The target is the Mpv17-like protein from Pterygota.

Target sequence: MSEVFSRIRVYFKKYPLLRGVATYAIIWPVSNLCQQTIAGKEKFDFVQALRYSLFGAFYVAPSLHGWLKLSGTMWPQMNMKTALTKAVVEQFSYGPFAMVSFFFGMSLLEGKSCSQGANEVRAKFWQTMQVGVCVWPVIQTVNFAIIPEQNRVIFVGFCSMMWTCFLAYMKQLETKKLEKTH

Starting minibinder sequence: FVEMIKALIAFLSFARAINKKLIKYAKRMIPILEEEVAEVEREADPESEEDMEELRKARERLEQYRELLMVFQFFQHRMTRLIRMLQRELAANQ

Predicted complex (target, then binder):
């Protein structure tokens, strides 16, 4: 038992991308299940949680890894000013890219057409984007200025899970509204 | 559409409420840090490298909190403007 965990930990330390994939394979479906609980579902939709796991593991983790590598190259100094700069630039670069991909990609995973996916992006992107632009710079400022260094990863992880729960709620609104109306 | 706007307002209002507490926290800390810097400055031996480093760190921490307050206040205004815009859209579609 412990030997298996030890080998897994060695692989995760050696391959940062694999660590991110495994982490996001768990965080995204957990966030979706939390969203389902908040929305008041009586039975969990585990197929939807699987879609979130797949999207997190195969799209979000690799694309985020690439963004973190690029931004680390552009701003290598680790301080609050750099962290705030990265957070703001992220909201006007990677953030929009990831959000469009989320609304469109999840629609395709749900079996919707490309036209339906484009409509979801058109309906939800701008307002959701505006919220992120206001929230994430504050989160990163708190993270680097107030949160002790050893807890920074945990803090960002918690905030990311709440954000993903919000995104999942936004993604599901149209389907739930139509179902209720009929 | 109306439910989407309501969800946006709810989440943003929650974030704004937390940010307001962050502003209050920063405003409480700034005078405490100002007093700390003054105390360290009075007690610092200019010949002691350790004392001068402690003074530098105290001054840097105070400046960090002043910057925090500016950031939190800026985004407080941005959140408030966005909430007002969303509320106008909600009223227009009811």
């Amino acid at each position: 038992m412990s030997e298996v965990f030890s080998r897994i930990r060695v692989y995760f330390k050696k391959y940062p991308l694999l660590r991110g994939v495994a982490t996001y394979a768990i965080i995204w479906p957990v966030s979706n299940l939390c969203q389902q609980t908040i929305a008041g579902k009586e039975k969990f939709d585990f197929v939807q949680a699987l879609r979130y796991s797949l999207f997190g593991a195969f799209y979000v983790a690799p694309s985020l890894h690439g963004w973190l590598k690029l931004s680390g190259t552009m701003w290598p100094q680790m301080n609050m000013k750099t962290a705030l700069t990265k957070a703001v630039v992220e909201q006007f670069s990677y953030g929009p890219f990831a959000m469009v991909s989320f609304f469109f990609g999840m629609s395709l995973l749900e079996g919707k057409s490309c036209s339906q996916g484009a409509n979801e992006v058109r309906a939800k992107f701008w307002q959701t984007m505006q919220v992120g632009v206001c929230v994430w710079p504050v989160i990163q400022t708190v993270n680097f200025a107030i949160i002790p260094e050893q807890n920074r990863v945990i803090f960002v992880g918690f905030c990311s899970m709440m954000w993903t729960c919000f995104l999942a709620y936004m993604k599901q609104l149209e389907t739930k509204k139509l179902e209720k109306t009929h | 559409f109306v439910e989407m706007i309501k969800a946006l307002i709810a989440f943003l209002s929650f974030a704004r409420a937390i940010n307001k507490k962050l502003i209050k926290y920063a405003k409480r800390m700034i005078p405490i840090l100002e007093e700390e810097v003054a105390e360290v400055e009075r007690e610092a031996d200019p010949e002691s490298e350790e004392d001068m480093e402690e003074l530098r760190k105290a001054r840097e921490r105070l400046e960090q909190y002043r910057e925090l307050l500016m950031v939190f206040q800026f985004f407080q205004h941005r959140m408030t403007r966005l909430i007002r815009m969303l509320q106008r859209e909600l009223a227009a579609n009811q």

Every complex described here is a computed model, and every binding outcome is a prediction drawn from those models rather than a measurement.

With L82F, the first round's substitution, predicted binding comes out weaker than for the starting design. L82, on the binder's second helix, rests against the target's Q130 and V131. The variant cannot be placed reliably on the target, so crowding by the larger ring is only a guess. The start remains the working design.

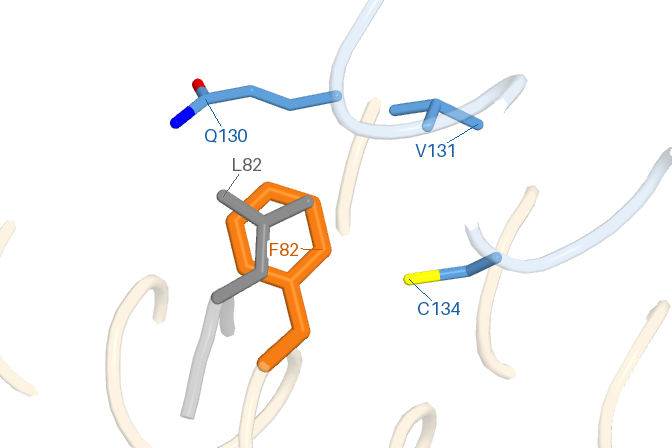
L82F beside target Q130, V131 and C134, with the old side chain in gray, the new one in orange and target residues in blue. Only one of the repeated predictions is pictured each time, with dashes for its possible hydrogen bonds; some don't hold up in repeat predictions, and the text doesn't count them.

The E67M+L86K mutant is predicted to bind far more avidly than the working design. On the second helix, M67 meets target M80 as the glutamate did, but offers it a nonpolar partner. L86 had no lasting contact, whereas K86 hydrogen bonds to target Q127 and Q130. Binder M4 also gains target Q127, and binder L82 loses target V131. Either substitution could explain the gain, and both are carried forward.

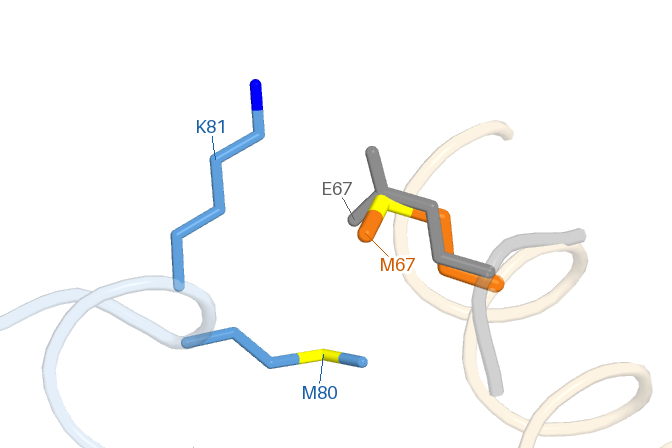
E67M with target M80 and K81.

For M4L+F14M, the predicted change in binding is essentially none. Both sit on the first helix. L4 keeps target Q127 and M170 but gives up K124, while M14 lies against target M162 just as the phenylalanine did. These sites seem to accept other hydrophobic side chains, but neither substitution is kept.

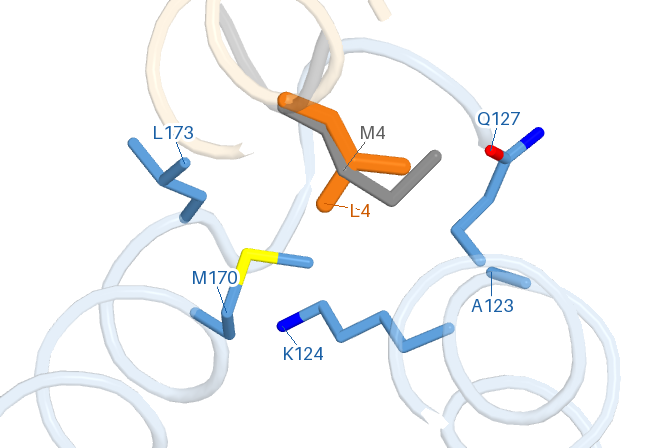
M4L among target K124, Q127, M170 and L173.

The binder with F1S is predicted to outbind the working design by a wide margin. In the loop at the binder's tip, F1 only grazed target Q127 and K177, and S1 just brushes K177. Binder M79 also loses target V135. These contacts don't explain the gain, though a small polar residue may suit a mostly exposed site better than a greasy ring. F1S is kept.

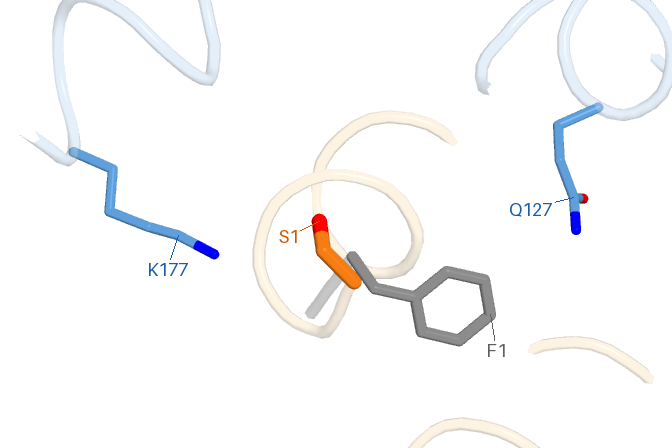
F1S near target Q127 and K177.

Once A7K+L12F is introduced, binding is expected to fall sharply relative to the working design. On the first helix, A7 sat against target Y169 and L12 against target V131. The variant yields no trustworthy complex. Both new side chains are larger and might not fit, but the round cannot separate their effects, and the pair is dropped.

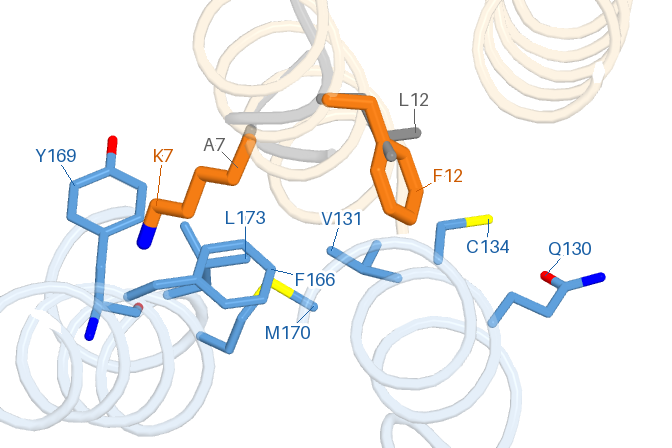
A7K+L12F laid onto the earlier design's pose, with target V131, C134, F166 and Y169.

With L68A, modelled binding comes out stronger than for the working design. L68, on the second helix, pressed against target M80, T141, A145 and I146, and alanine only skims the first three. However, binder Y65 and F72 both gain contact with target I146, so trimming the leucine may let its neighbours settle closer. L68A joins the working design.

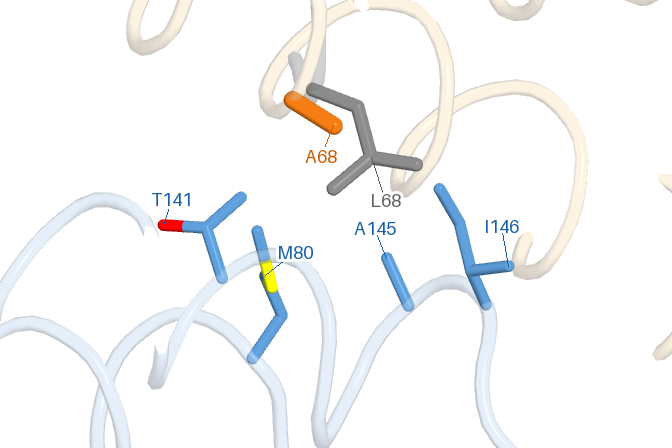
L68A facing target M80, T141, A145 and I146.

The M4Y mutant is expected to bind less avidly than the working design. Tyrosine retains the methionine's contacts with target Q127 and M170, leans on K124, and hydrogen bonds to T128 and the K124 backbone. Binder A7 also picks up target M170. The added contacts don't account for the loss, although a rigid, polar-tipped ring may suit this site less than methionine or leucine. M4 stays.

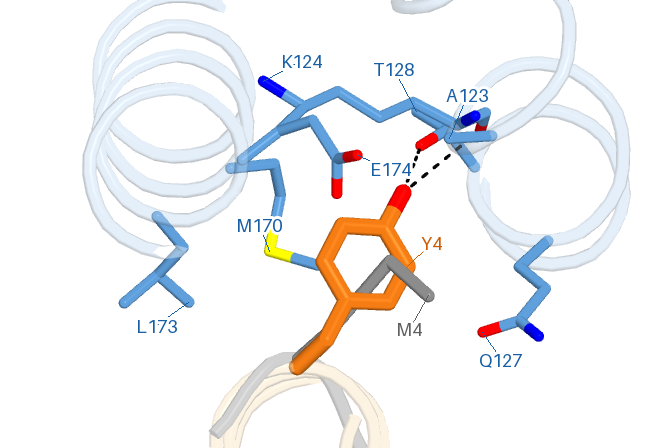
M4Y among target K124, Q127, T128 and M170.

For N19L+E89Q, predicted binding moves neither up nor down. On the first helix, L19 turns a glancing contact with target V138 into real packing. On the second, Q89 loses the glutamate's faint touch on target Q127. Binder M79 regains target V135, but the pair brings no net benefit and is set aside.

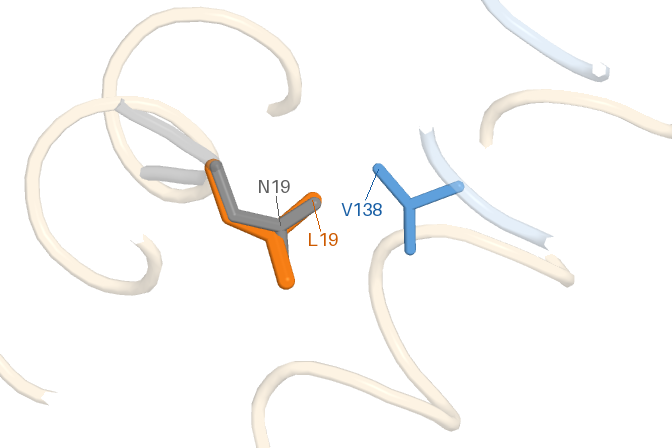
N19L next to target V138.

The binder with L12D underperforms the working design in the prediction. Leucine covered target V131, which the shorter aspartate hardly reaches. Elsewhere, binder L82 gains target V131 and binder M4 loses target Q127. A charged group is probably a poor replacement for hydrophobic packing against a valine, and L12 is retained.

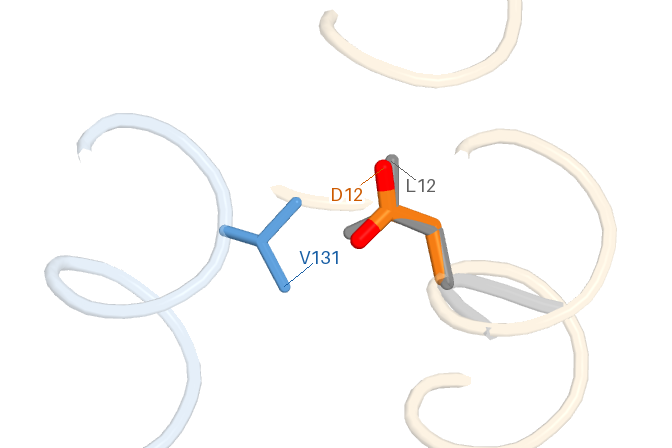
L12D next to target V131.

Once F75V+L82R is in place, binding is expected to drop far below that of the working design. F75, on the second helix, spanned target C134, P137 and V138, and valine no longer reaches P137. R82 stays against target Q130 and adds a hydrogen bond to it, but binder K86 loses its own bond to that glutamine, and binder V71 leaves target T141. Lost ring packing and competition for the glutamine are both plausible causes. Neither substitution is kept.

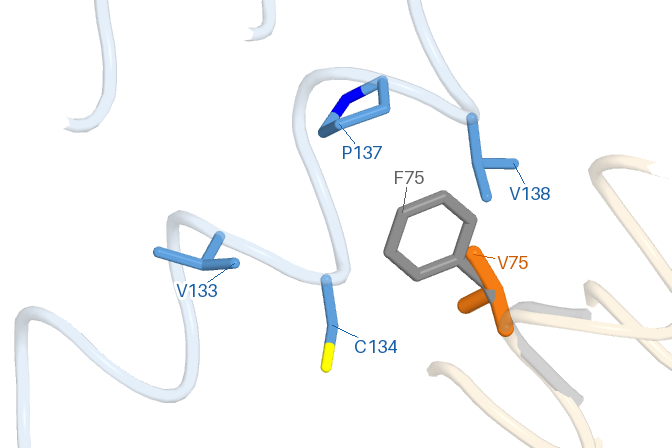
F75V with target V133, C134, P137 and V138.

With L22V, predicted binding comes out about equal to the working design's. Either side chain reaches from the first helix to target V142, so a smaller hydrophobic residue appears sufficient here. The working design keeps L22.

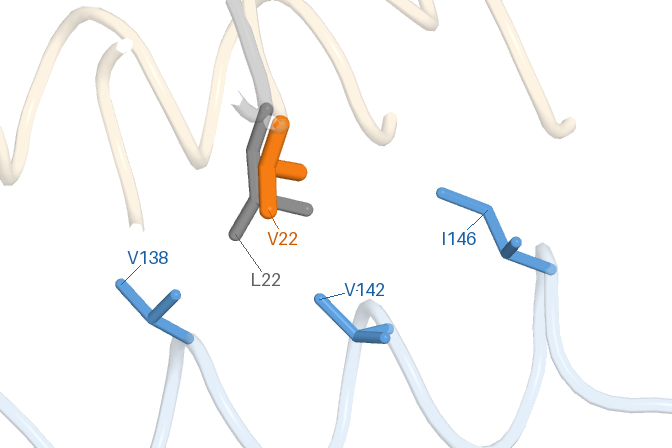
L22V near target V138, V142 and I146.

The Y65F mutant is predicted to bind much as the working design does. The ring, on the second helix, lies against target I146 with or without its hydroxyl, which suggests that the hydroxyl contributes little. Y65 stays.

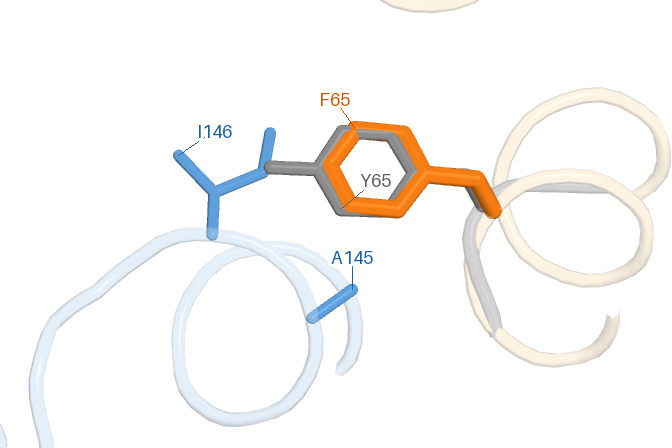
Y65F beside target A145 and I146.

For L12F on its own, the predicted direction of binding is downward. Where leucine met target V131, the ring also reaches Q130 and C134. Along the same helix, though, binder L8, F11 and F14 lose target M170, W163 and M162, respectively. The extra bulk may lever the helix away, and the substitution is dropped. The steeper predicted fall with A7K+L12F hints that the lysine did harm too, although that round used an earlier working design.

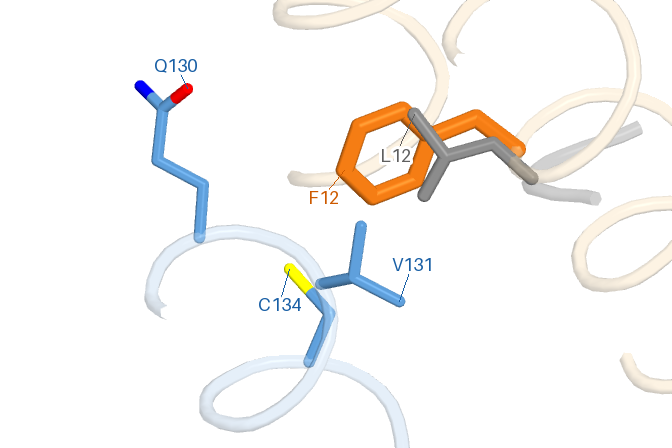
L12F with target Q130, V131 and C134.

The binder with F11Y matches the working design in predicted binding. Like phenylalanine, tyrosine extends from the first helix to nestle among target V131, W163 and F166. The shared ring seems to do the work, and F11 is retained.

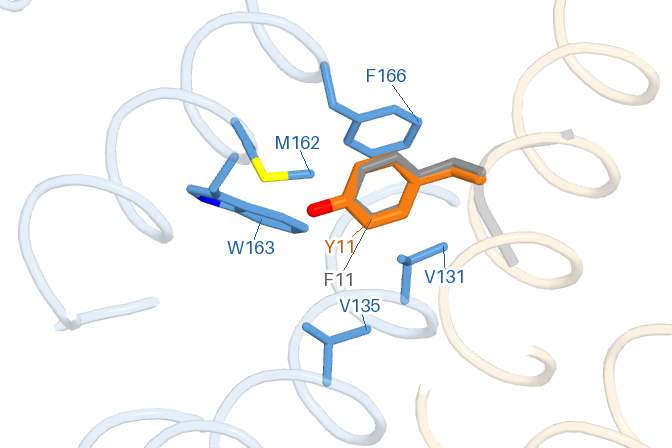
F11Y among target V131, V135, M162, W163 and F166.

Once L12Y is made, binding is expected to decrease relative to the working design. Tyrosine keeps the contact with target V131, hydrogen bonds to its backbone and reaches C134. Yet binder L8, F11 and F14 lose the same contacts as with L12F, reinforcing the inference that a ring here displaces the helix. L12 stays.

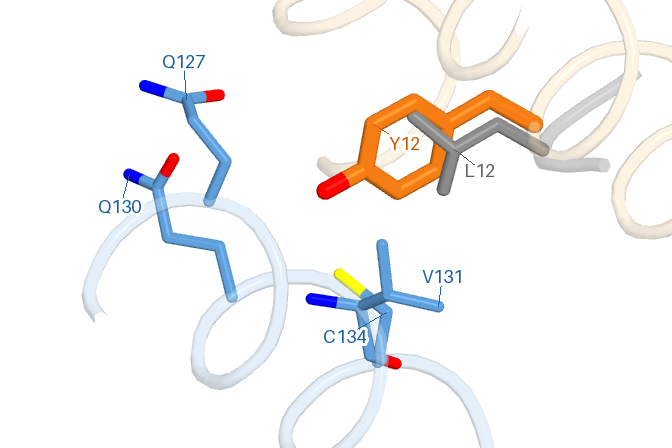
L12Y with target Q127, Q130, V131 and C134.

With L8Y+L82I, computed binding comes out about level with the working design. Y8 keeps the leucine's contacts with target Q127 and M170, adds T128, V131 and F166, and hydrogen bonds to T128 and the K124 backbone. I82 only brushes target Q130 and C134, whereas leucine sat firmly against Q130. Binder A7 gains target M170, and binder K86 takes over from M4 in packing against target Q127. Gains and losses may cancel, or both substitutions may be neutral. The pair is not kept.

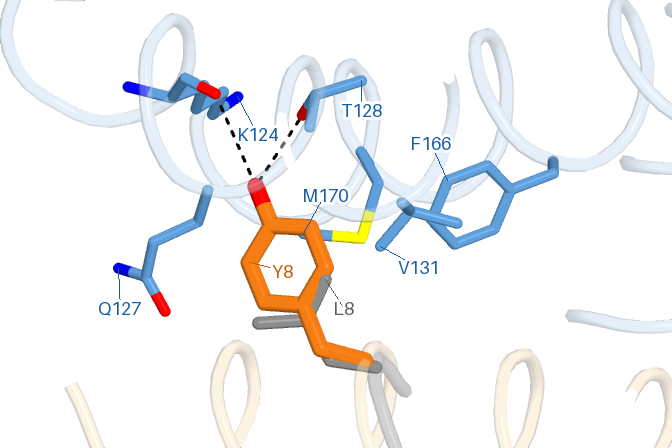
L8Y among target K124, Q127, T128, V131, F166 and M170.

The best design of the series carries F1S+E67M+L68A+L86K. It is predicted to bind far better than the start, and its interface is modelled with confidence. In that model, binder S1 also hydrogen bonds to target E174, and binder M67 reaches target K81 as well as M80.

Final sequence: SVEMIKALIAFLSFARAINKKLIKYAKRMIPILEEEVAEVEREADPESEEDMEELRKARERLEQYRMALMVFQFFQHRMTRLIRMKQRELAANQ

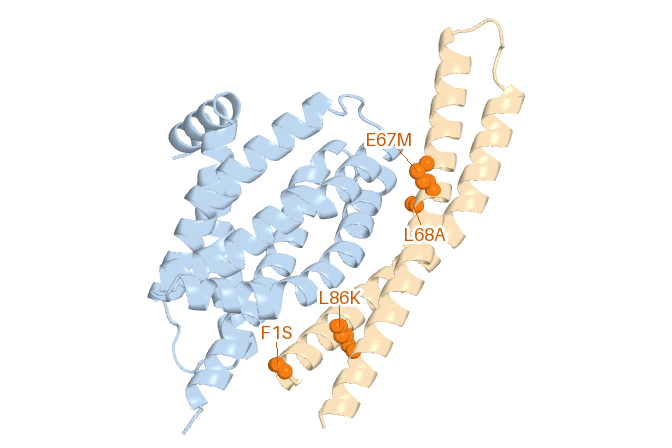
The final complex, with the target in pale blue, the binder in pale orange and the side chains that differ from the start as orange spheres.

Against this target, the predictions favor a largely hydrophobic face spread over two helices. On the binder's first helix, that means methionine or leucine at position 4 against target Q127 and M170, an aromatic ring at 11 among target V131, W163 and F166, and leucine at 12 against target V131. Binder A7 and L8, with hydrophobic residues at 14 and 22, fill out this side.

On the second helix, the favored design lays F72 and F75 along the target stretch from C134 to I146, with a ring at 65, a small alanine at 68 and leucine at 82. Methionine at 67 beside target M80 and lysine at 86 bonding to target Q127 and Q130 are favored as a pair. At the binder's first position, serine is preferred to phenylalanine.

The predictions disfavor aspartate or an aromatic ring at binder position 12, tyrosine at 4 and phenylalanine at 82, and they strongly disfavor A7K+L12F and F75V+L82R. Overall, they tend to favor side chains that let their neighbours stay seated on the target over those that merely add contacts of their own.